# A helical minibinder against a DUF806 family protein

This site on a DUF806 family protein mixes two kinds of chemistry. Its loops display phenylalanine, methionine and proline, while the adjoining strands carry many polar and charged groups. A binder has to cover the oily patches without burying polar atoms that have no partner. All structures and effects described here were computed, not measured.

Target sequence: MATKAAELAMLLQDNVDKFEGLSANHIHAFMIPQDDTSTDVPILVINEVPMKSRSYANNTPLTELSRIQITYYCPPTYEGDIEGLARSVETFLLPEGYALYSDAGWAMTPDSQNITNTYKFNYIKDLLD

Starting binder, 63 residues: QSYFEEEYELYREYLEENFDLMFEEYLEFYPGENEGLSEEEKRRKFEEEYLQFKMRIIAAEAQ

Predicted structure:
């Protein structure tokens, strides 16, 4: 019914009390909406990662996985541990079937000086069995 | 072919294939974002913001 990105965003929103420094109003799907004007707390944006790559071996995907990413935007004034927050989300998501496969590395955005990173996950729908 | 062009085209194609579902979810998530906009303006705004955000992600990963 819903996209995987929307499902993950709602899952994190519903469990936001498990994550220090995060609020449901700052967990989004697709992009950062213009009405999220907060500049002092982390913002998370969830998106699907298109599965088609430059090359696959054979005609079959290696697994029947969905890929999803979480992009973190952390304001420079945030005094908490943004990497610790990102790792707590990762740890929470593993039993939900999301396995991290990529951590792009923290970098500063040139226009807002936010610190950003993207974590990418494979969703393996049979892991929960 | 360049990394940016290939990755951007994947997101553009994904959006095209899934536009109606994603747009409906966008409107549900962000009802206040689109006050006063026509239906066509809402669609264009969603598409532009989605793709602009993807360009930022792709650029950050290339660094």
């Amino acid at each position: 019914m819903a996209t995987k990105a929307a499902e993950l965003a709602m899952l994190l929103q519903d469990n936001v009390d498990k994550f220090e420094g995060l609020s449901a109003n700052h967990i989004h799907a697709f992009m950062i909406p213009q009405d999220d004007t907060s500049t002092d707390v982390p913002i998370l944006v969830i998106n699907e990662v298109p599965m088609k790559s430059r090359s696959y071996a054979n005609n079959t995907p290696l697994t029947e996985l969905s890929r999803i990413q979480i992009t973190y935007y952390c304001p420079p004034t945030y005094e908490g541990d943004i990497e610790g927050l990102a790792r707590s989300v990762e740890t929470f998501l593993l039993p939900e079937g999301y396995a991290l496969y990529s951590d792009a590395g923290w970098a500063m955005t040139p226009d807002s000086q936010n610190i950003t990173n993207t974590y990418k996950f494979n969703y393996i729908k049979d892991l929960l069995d | 072919q360049s990394y940016f062009e290939e990755e951007y085209e994947l997101y553009r194609e994904y959006l095209e294939e899934n536009f109606d579902l994603m747009f409906e979810e966008y409107l549900e998530f962000y009802p206040g974002e689109n006050e006063g906009l026509s239906e066509e303006e809402k669609r264009r705004k969603f598409e532009e913001e989605y793709l602009q955000f993807k360009m930022r992600i792709i650029a950050a990963e290339a660094q």

The binder met the site with two helices and their connecting loop. Each variant was made from the best design so far, called the reference, and compared with it. Residues belong to the binder unless marked as the target's.

## Helix 2 and the target's strands

K54->L improved predicted binding and became the reference. In helix 2, the lysine had hydrogen-bonded to target N47 and the backbone of target F30. Leucine gave up those bonds but still lay against target N47, while I57 gained contact with target T71. The bonds may not have repaid the cost of partly burying a charge.

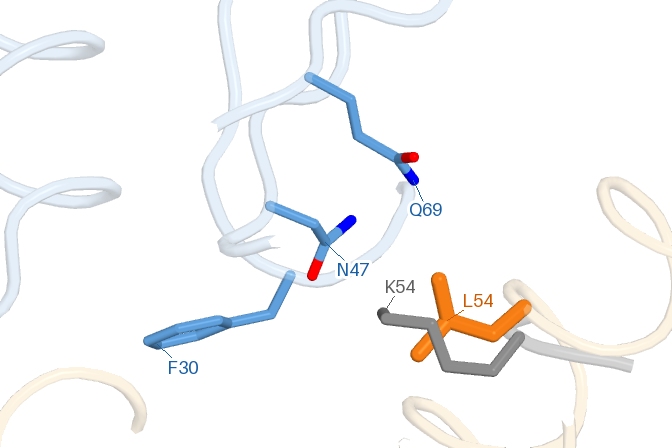
K54->L near target F30, N47 and Q69, with the old side chain in gray, the new one in orange and target residues in blue. Only one of the repeated predictions is pictured each time, with dashes for its possible hydrogen bonds; the text goes by what most predictions agree on, which may be fewer bonds.

A59->Y left predicted binding unchanged and was not kept. Neither side chain made lasting contact from this helix 2 position, so the ring apparently had nothing to cover. Nearby, E61 traded its salt bridge with target K120 for a hydrogen bond to target T118.

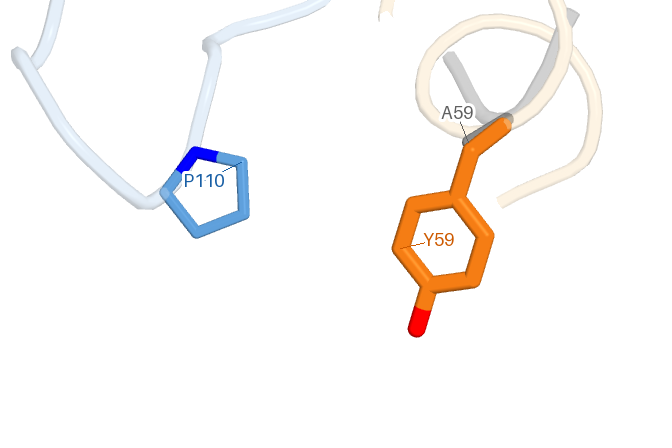
A59->Y with target P110.

## Contacts around target F30 and P50

E25->R/E61->A underperformed badly in silico and was dropped. The variant could not be placed reliably on the target. In helix 1, E25 had rested against target A2, T3 and F30, hydrogen-bonding to the side chain and backbone of that threonine. E61 had paired with target K120. Arginine cannot accept hydrogen bonds as a carboxylate does, and alanine cannot form a salt bridge, so either mutation could have been responsible.

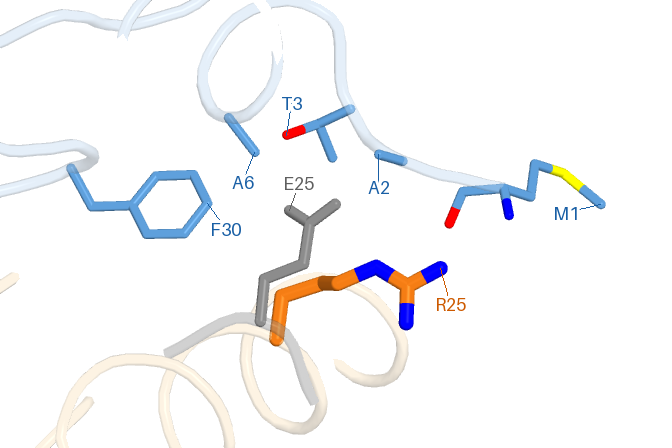
E25->R laid onto the earlier design's pose, with target M1, A2, T3, A6 and F30.

Y11->D/M22->Q was expected to reduce affinity sharply and was discarded. Its position on the target was also uncertain. Y11 had covered target P50 and hydrogen-bonded to target Q69, while M22 had touched target F30. Both helix 1 mutations put polar groups where nonpolar surfaces had met, a plausible cause, though their shares could not be separated.

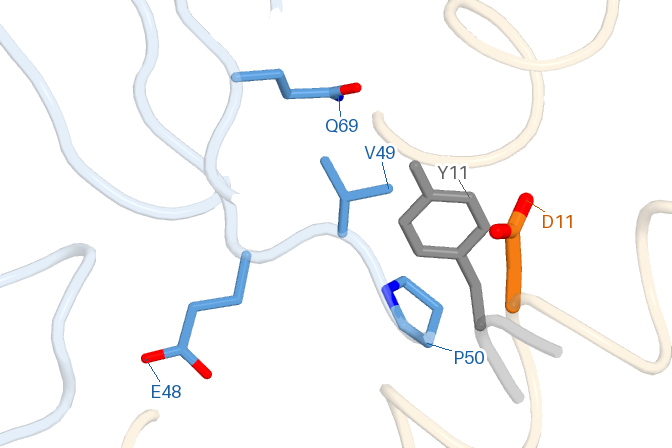
Y11->D laid onto the earlier design's pose, with target E48, V49, P50 and Q69.

With Y50->Q, predicted binding was greatly reduced, and the reference stood. The tyrosine in helix 2 had leaned against target F30, whereas glutamine yielded no dependable binding arrangement. This single mutation suggested that a broad aromatic face mattered here, either for covering the target or for bracing the binder's helices.

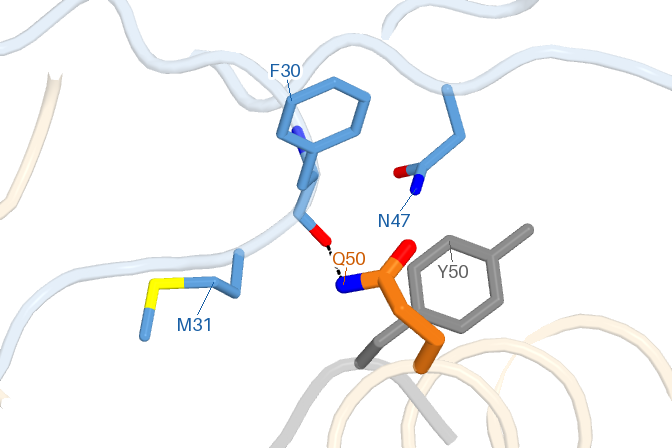
Y50->Q with target F30, M31 and N47.

L10->Y/K45->H underperformed in silico and was set aside. Tyrosine in helix 1 touched target P50 and K52, as leucine had. In helix 2, histidine only grazed target Q34, like the lysine before it. E49 lost its hydrogen bond to that glutamine, but the mutated residues' own contacts did not explain the decline.

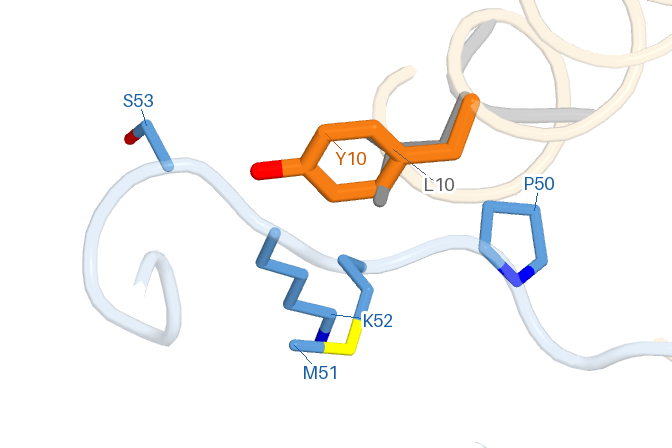
L10->Y with target P50, M51, K52 and S53.

Y30->A/Y50->L greatly reduced predicted binding and was not carried forward. From the loop, Y30 had hydrogen-bonded to the backbone of target A29 and covered target M31 and P33. Alanine scarcely reached the proline. L50 still touched target F30 and added target M31, so the lost loop contacts were a plausible cause, although leucine may also have been a poor substitute for the ring at 50.

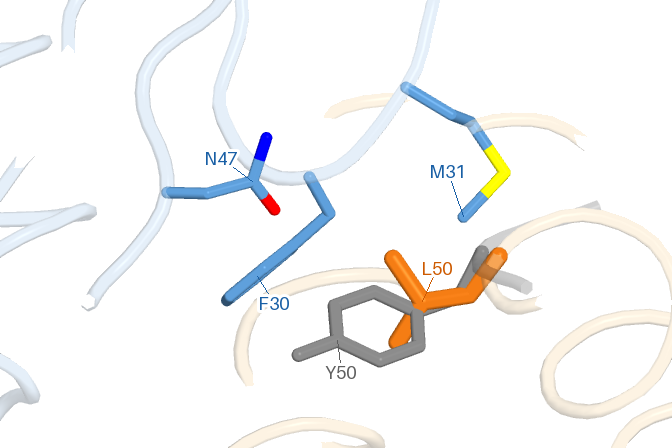
Y50->L with target F30, M31 and N47.

## Helix 2 over target T71 and Y73

F53->H/I57->V outperformed the reference in silico and replaced it. Histidine retained phenylalanine's contacts with target M31, V45, T71 and Y73, lost target I32, and added hydrogen bonds to target N47 and Y73. The smaller valine stayed on target T71 but exchanged target Y73 for T118. A ring with polar nitrogens may have suited this partly polar surface, though the gain belonged to the pair.

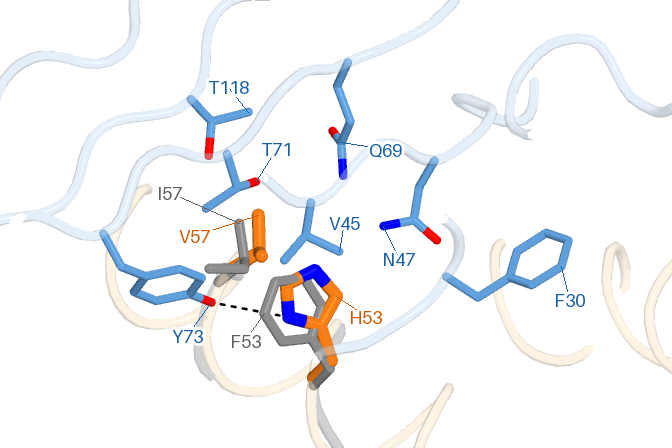
F53->H/I57->V with target V45, N47, T71, Y73 and T118.

H53->V was expected to reduce affinity, so histidine stayed. Valine reached only target M31, leaving the strand contacts and their hydrogen bonds behind. The binder also loosened elsewhere: F46 left target M31, and E33 and E49 lost hydrogen bonds to the same target loop. The penalty may have reflected these wider changes as well as the shorter side chain.

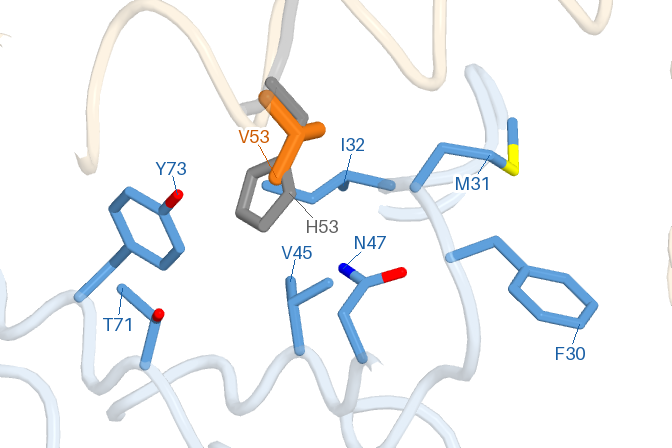
H53->V with target M31, V45, N47, T71 and Y73.

## Helix 1, from target P50 to the N-terminus

Predicted binding was unchanged by L10->M, which was not adopted. Methionine lay against target P50 and K52 just as leucine had, suggesting that either nonpolar chain could serve.

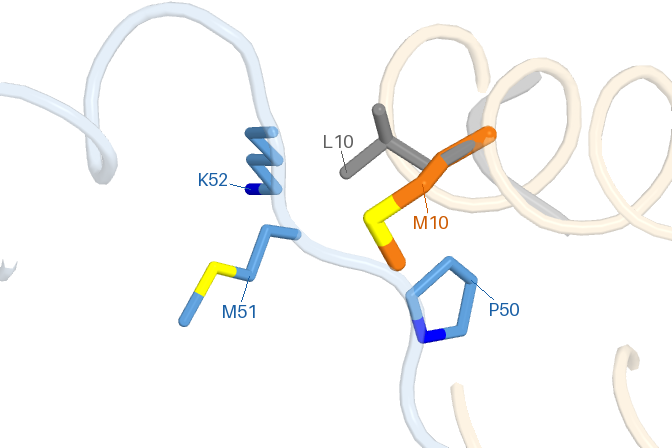
L10->M with target P50, M51 and K52.

E25->D/F29->L was expected to enhance affinity and became the reference. Aspartate preserved the hydrogen bonding to target T3, added a bond to the backbone of target A2, and touched target M1 and A6. Position 29 switched from target A6 and A29 to target M1 and F30. Farther away, E7 formed a salt bridge with target K52. The smaller side chains may have let helix 1 settle against the target's N-terminus, whose backbone NH groups suit a carboxylate. Neither mutation was tested alone.

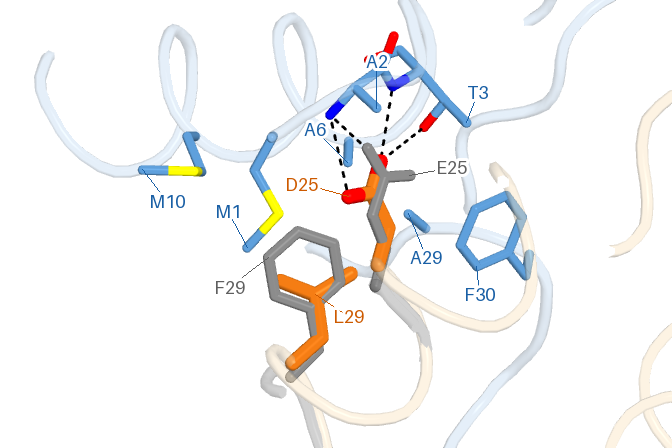
E25->D/F29->L with target M1, A2, T3, A6, A29 and F30.

Y11->L/H53->T performed about as well as the reference in silico and was not retained. Leucine kept contact with target P50 without the hydrogen bond to target Q69. Threonine touched only target M31, and Y50 lost contact with target F30. These losses did not explain the level outcome, particularly as valine at 53 had been penalized. Threonine's polarity or compensation from L11 might have helped, but the histidine's contacts were evidently not indispensable.

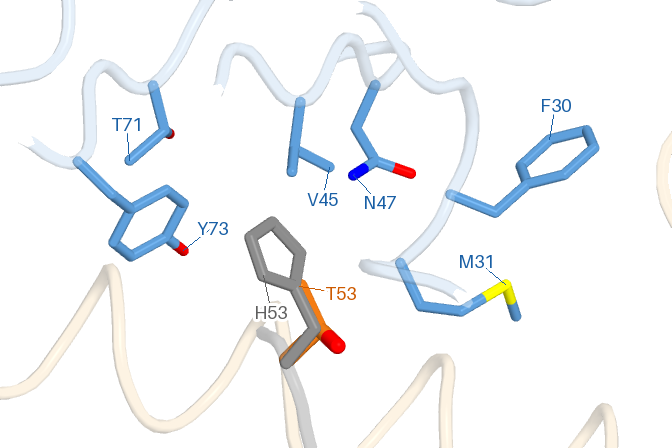
H53->T with target M31, V45, N47, T71 and Y73.

Y14->M had no clear effect on predicted binding, and tyrosine remained. Methionine could not reproduce the hydrogen bond to target E48, but it kept contact with target E48 and P50 and added target V49. Covering this patch seemed to matter more than the hydroxyl.

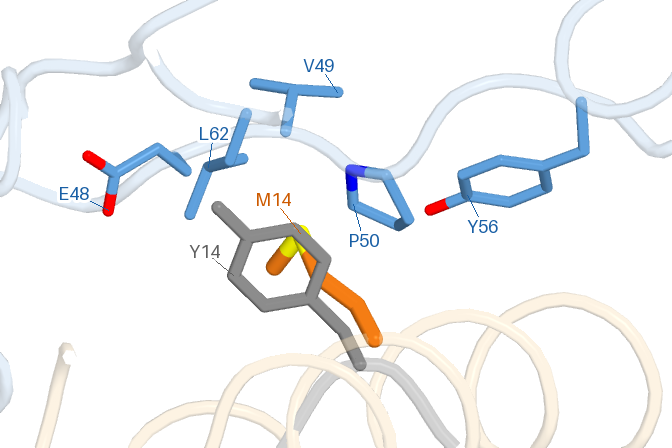
Y14->M with target E48, V49 and P50.

L21->Y likewise left predicted binding unchanged and was not kept. Both residues touched only target A2, so the larger ring found no additional partner.

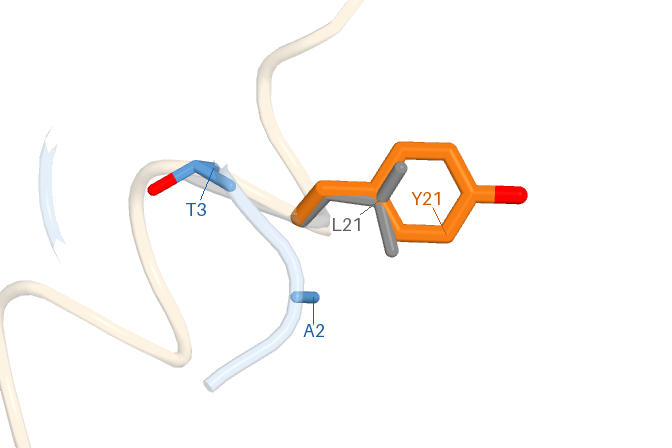
L21->Y with target A2 and T3.

## The flanks at target Q34 and K52

E33->N/K45->T matched the reference in silico without replacing it. In the loop, asparagine kept contact with target P33 and the hydrogen bond to the backbone of target Q34. It removed a negative charge near target D35 but also lost the bond to that residue's backbone, and these effects may have cancelled. Position 45 still only brushed target Q34.

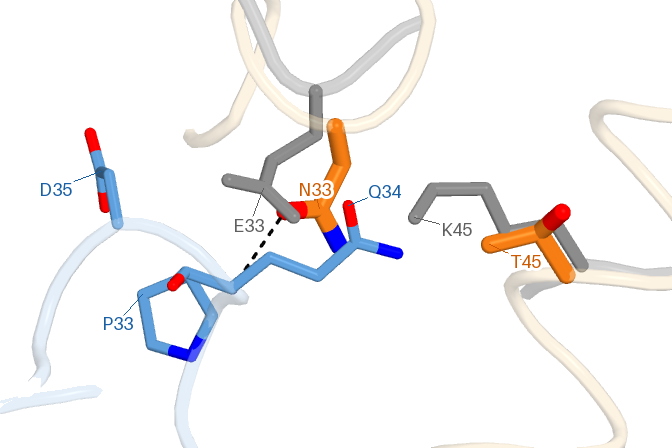
E33->N/K45->T with target P33, Q34 and D35.

L10->Y, this time alone, was expected to leave affinity about the same and was not adopted. Tyrosine kept the contacts with target P50 and K52 and added a hydrogen bond to the latter's backbone. An exposed bond may gain little over bonding to water. The earlier decline with K45->H could have come from that histidine or from the different reference.

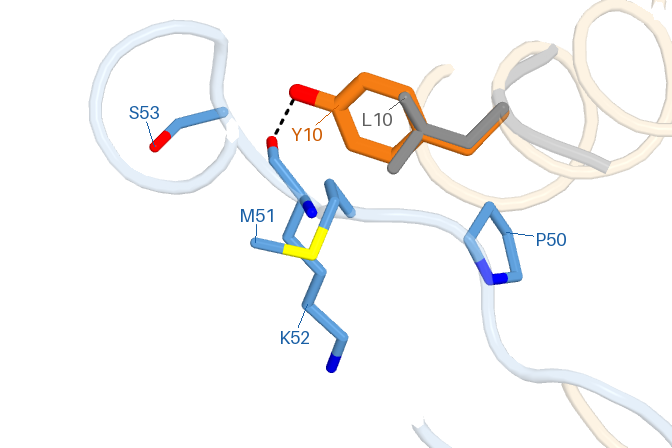
L10->Y with target P50, M51, K52 and S53.

With Y11->I, predicted binding was strongly reduced, and the mutation was rejected. Isoleucine made no lasting target contact, losing both target P50 and Q69. The binder appeared to shift: L54 now met target P50, and the salt bridge from E7 to target K52 disappeared. Since leucine had kept the proline contact in a tolerated variant, shape probably mattered. Isoleucine branches close to the backbone, which can limit its reach and is less favorable in a helix.

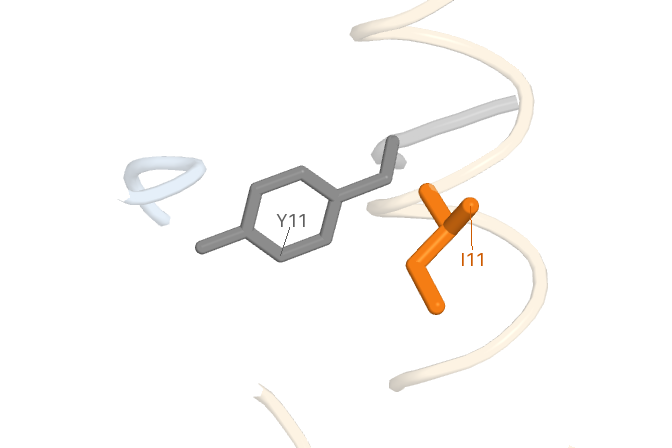
Y11->I, with the old binder laid onto the new pose and no target residue close enough to be drawn.

## The assembled interface

The best design overall carried E25->D/F29->L/F53->H/K54->L/I57->V. Its predicted binding was greatly improved over the start, and its interface was modelled with confidence.

Final binder: QSYFEEEYELYREYLEENFDLMFEDYLELYPGENEGLSEEEKRRKFEEEYLQHLMRVIAAEAQ

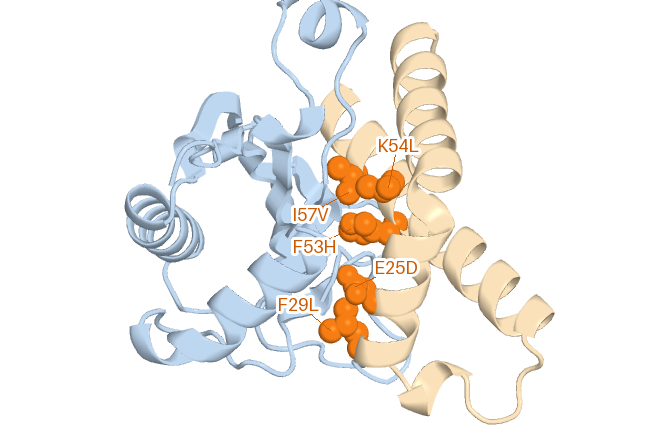
The final complex, with the target in pale blue, the binder in pale orange and side chains that differ from the start as orange spheres.

## What this target wants

The predictions favored nonpolar cover for target F30 and M31, supplied by M22, Y26, L29, F46 and Y50. Tyrosine at 50 had the most direct support, and Y30 probably helped secure the adjacent target A29 and P33. At target P50, they favored a position 11 side chain that reached the proline, such as tyrosine or, in one paired variant, leucine. Positions 10 and 14 accepted aromatic or flexible nonpolar residues.

At the target's N-terminus, the preferred pairing was a short carboxylate at 25 with leucine at 29. Over the strands, it was histidine at 53 with valine at 57, alongside leucine rather than lysine at 54. Salt bridges from E7 and E61 to target K52 and K120 flanked the interface, though each was absent in a variant that fared no worse.

The predictions argued against glutamine at 50, isoleucine at 11 and valine at 53. They also disfavored the paired changes that removed the acids at 25 and 61, put small or polar residues at 11 and 22, or stripped the rings from 30 and 50. Extra bulk at 21 or 59 brought no expected benefit.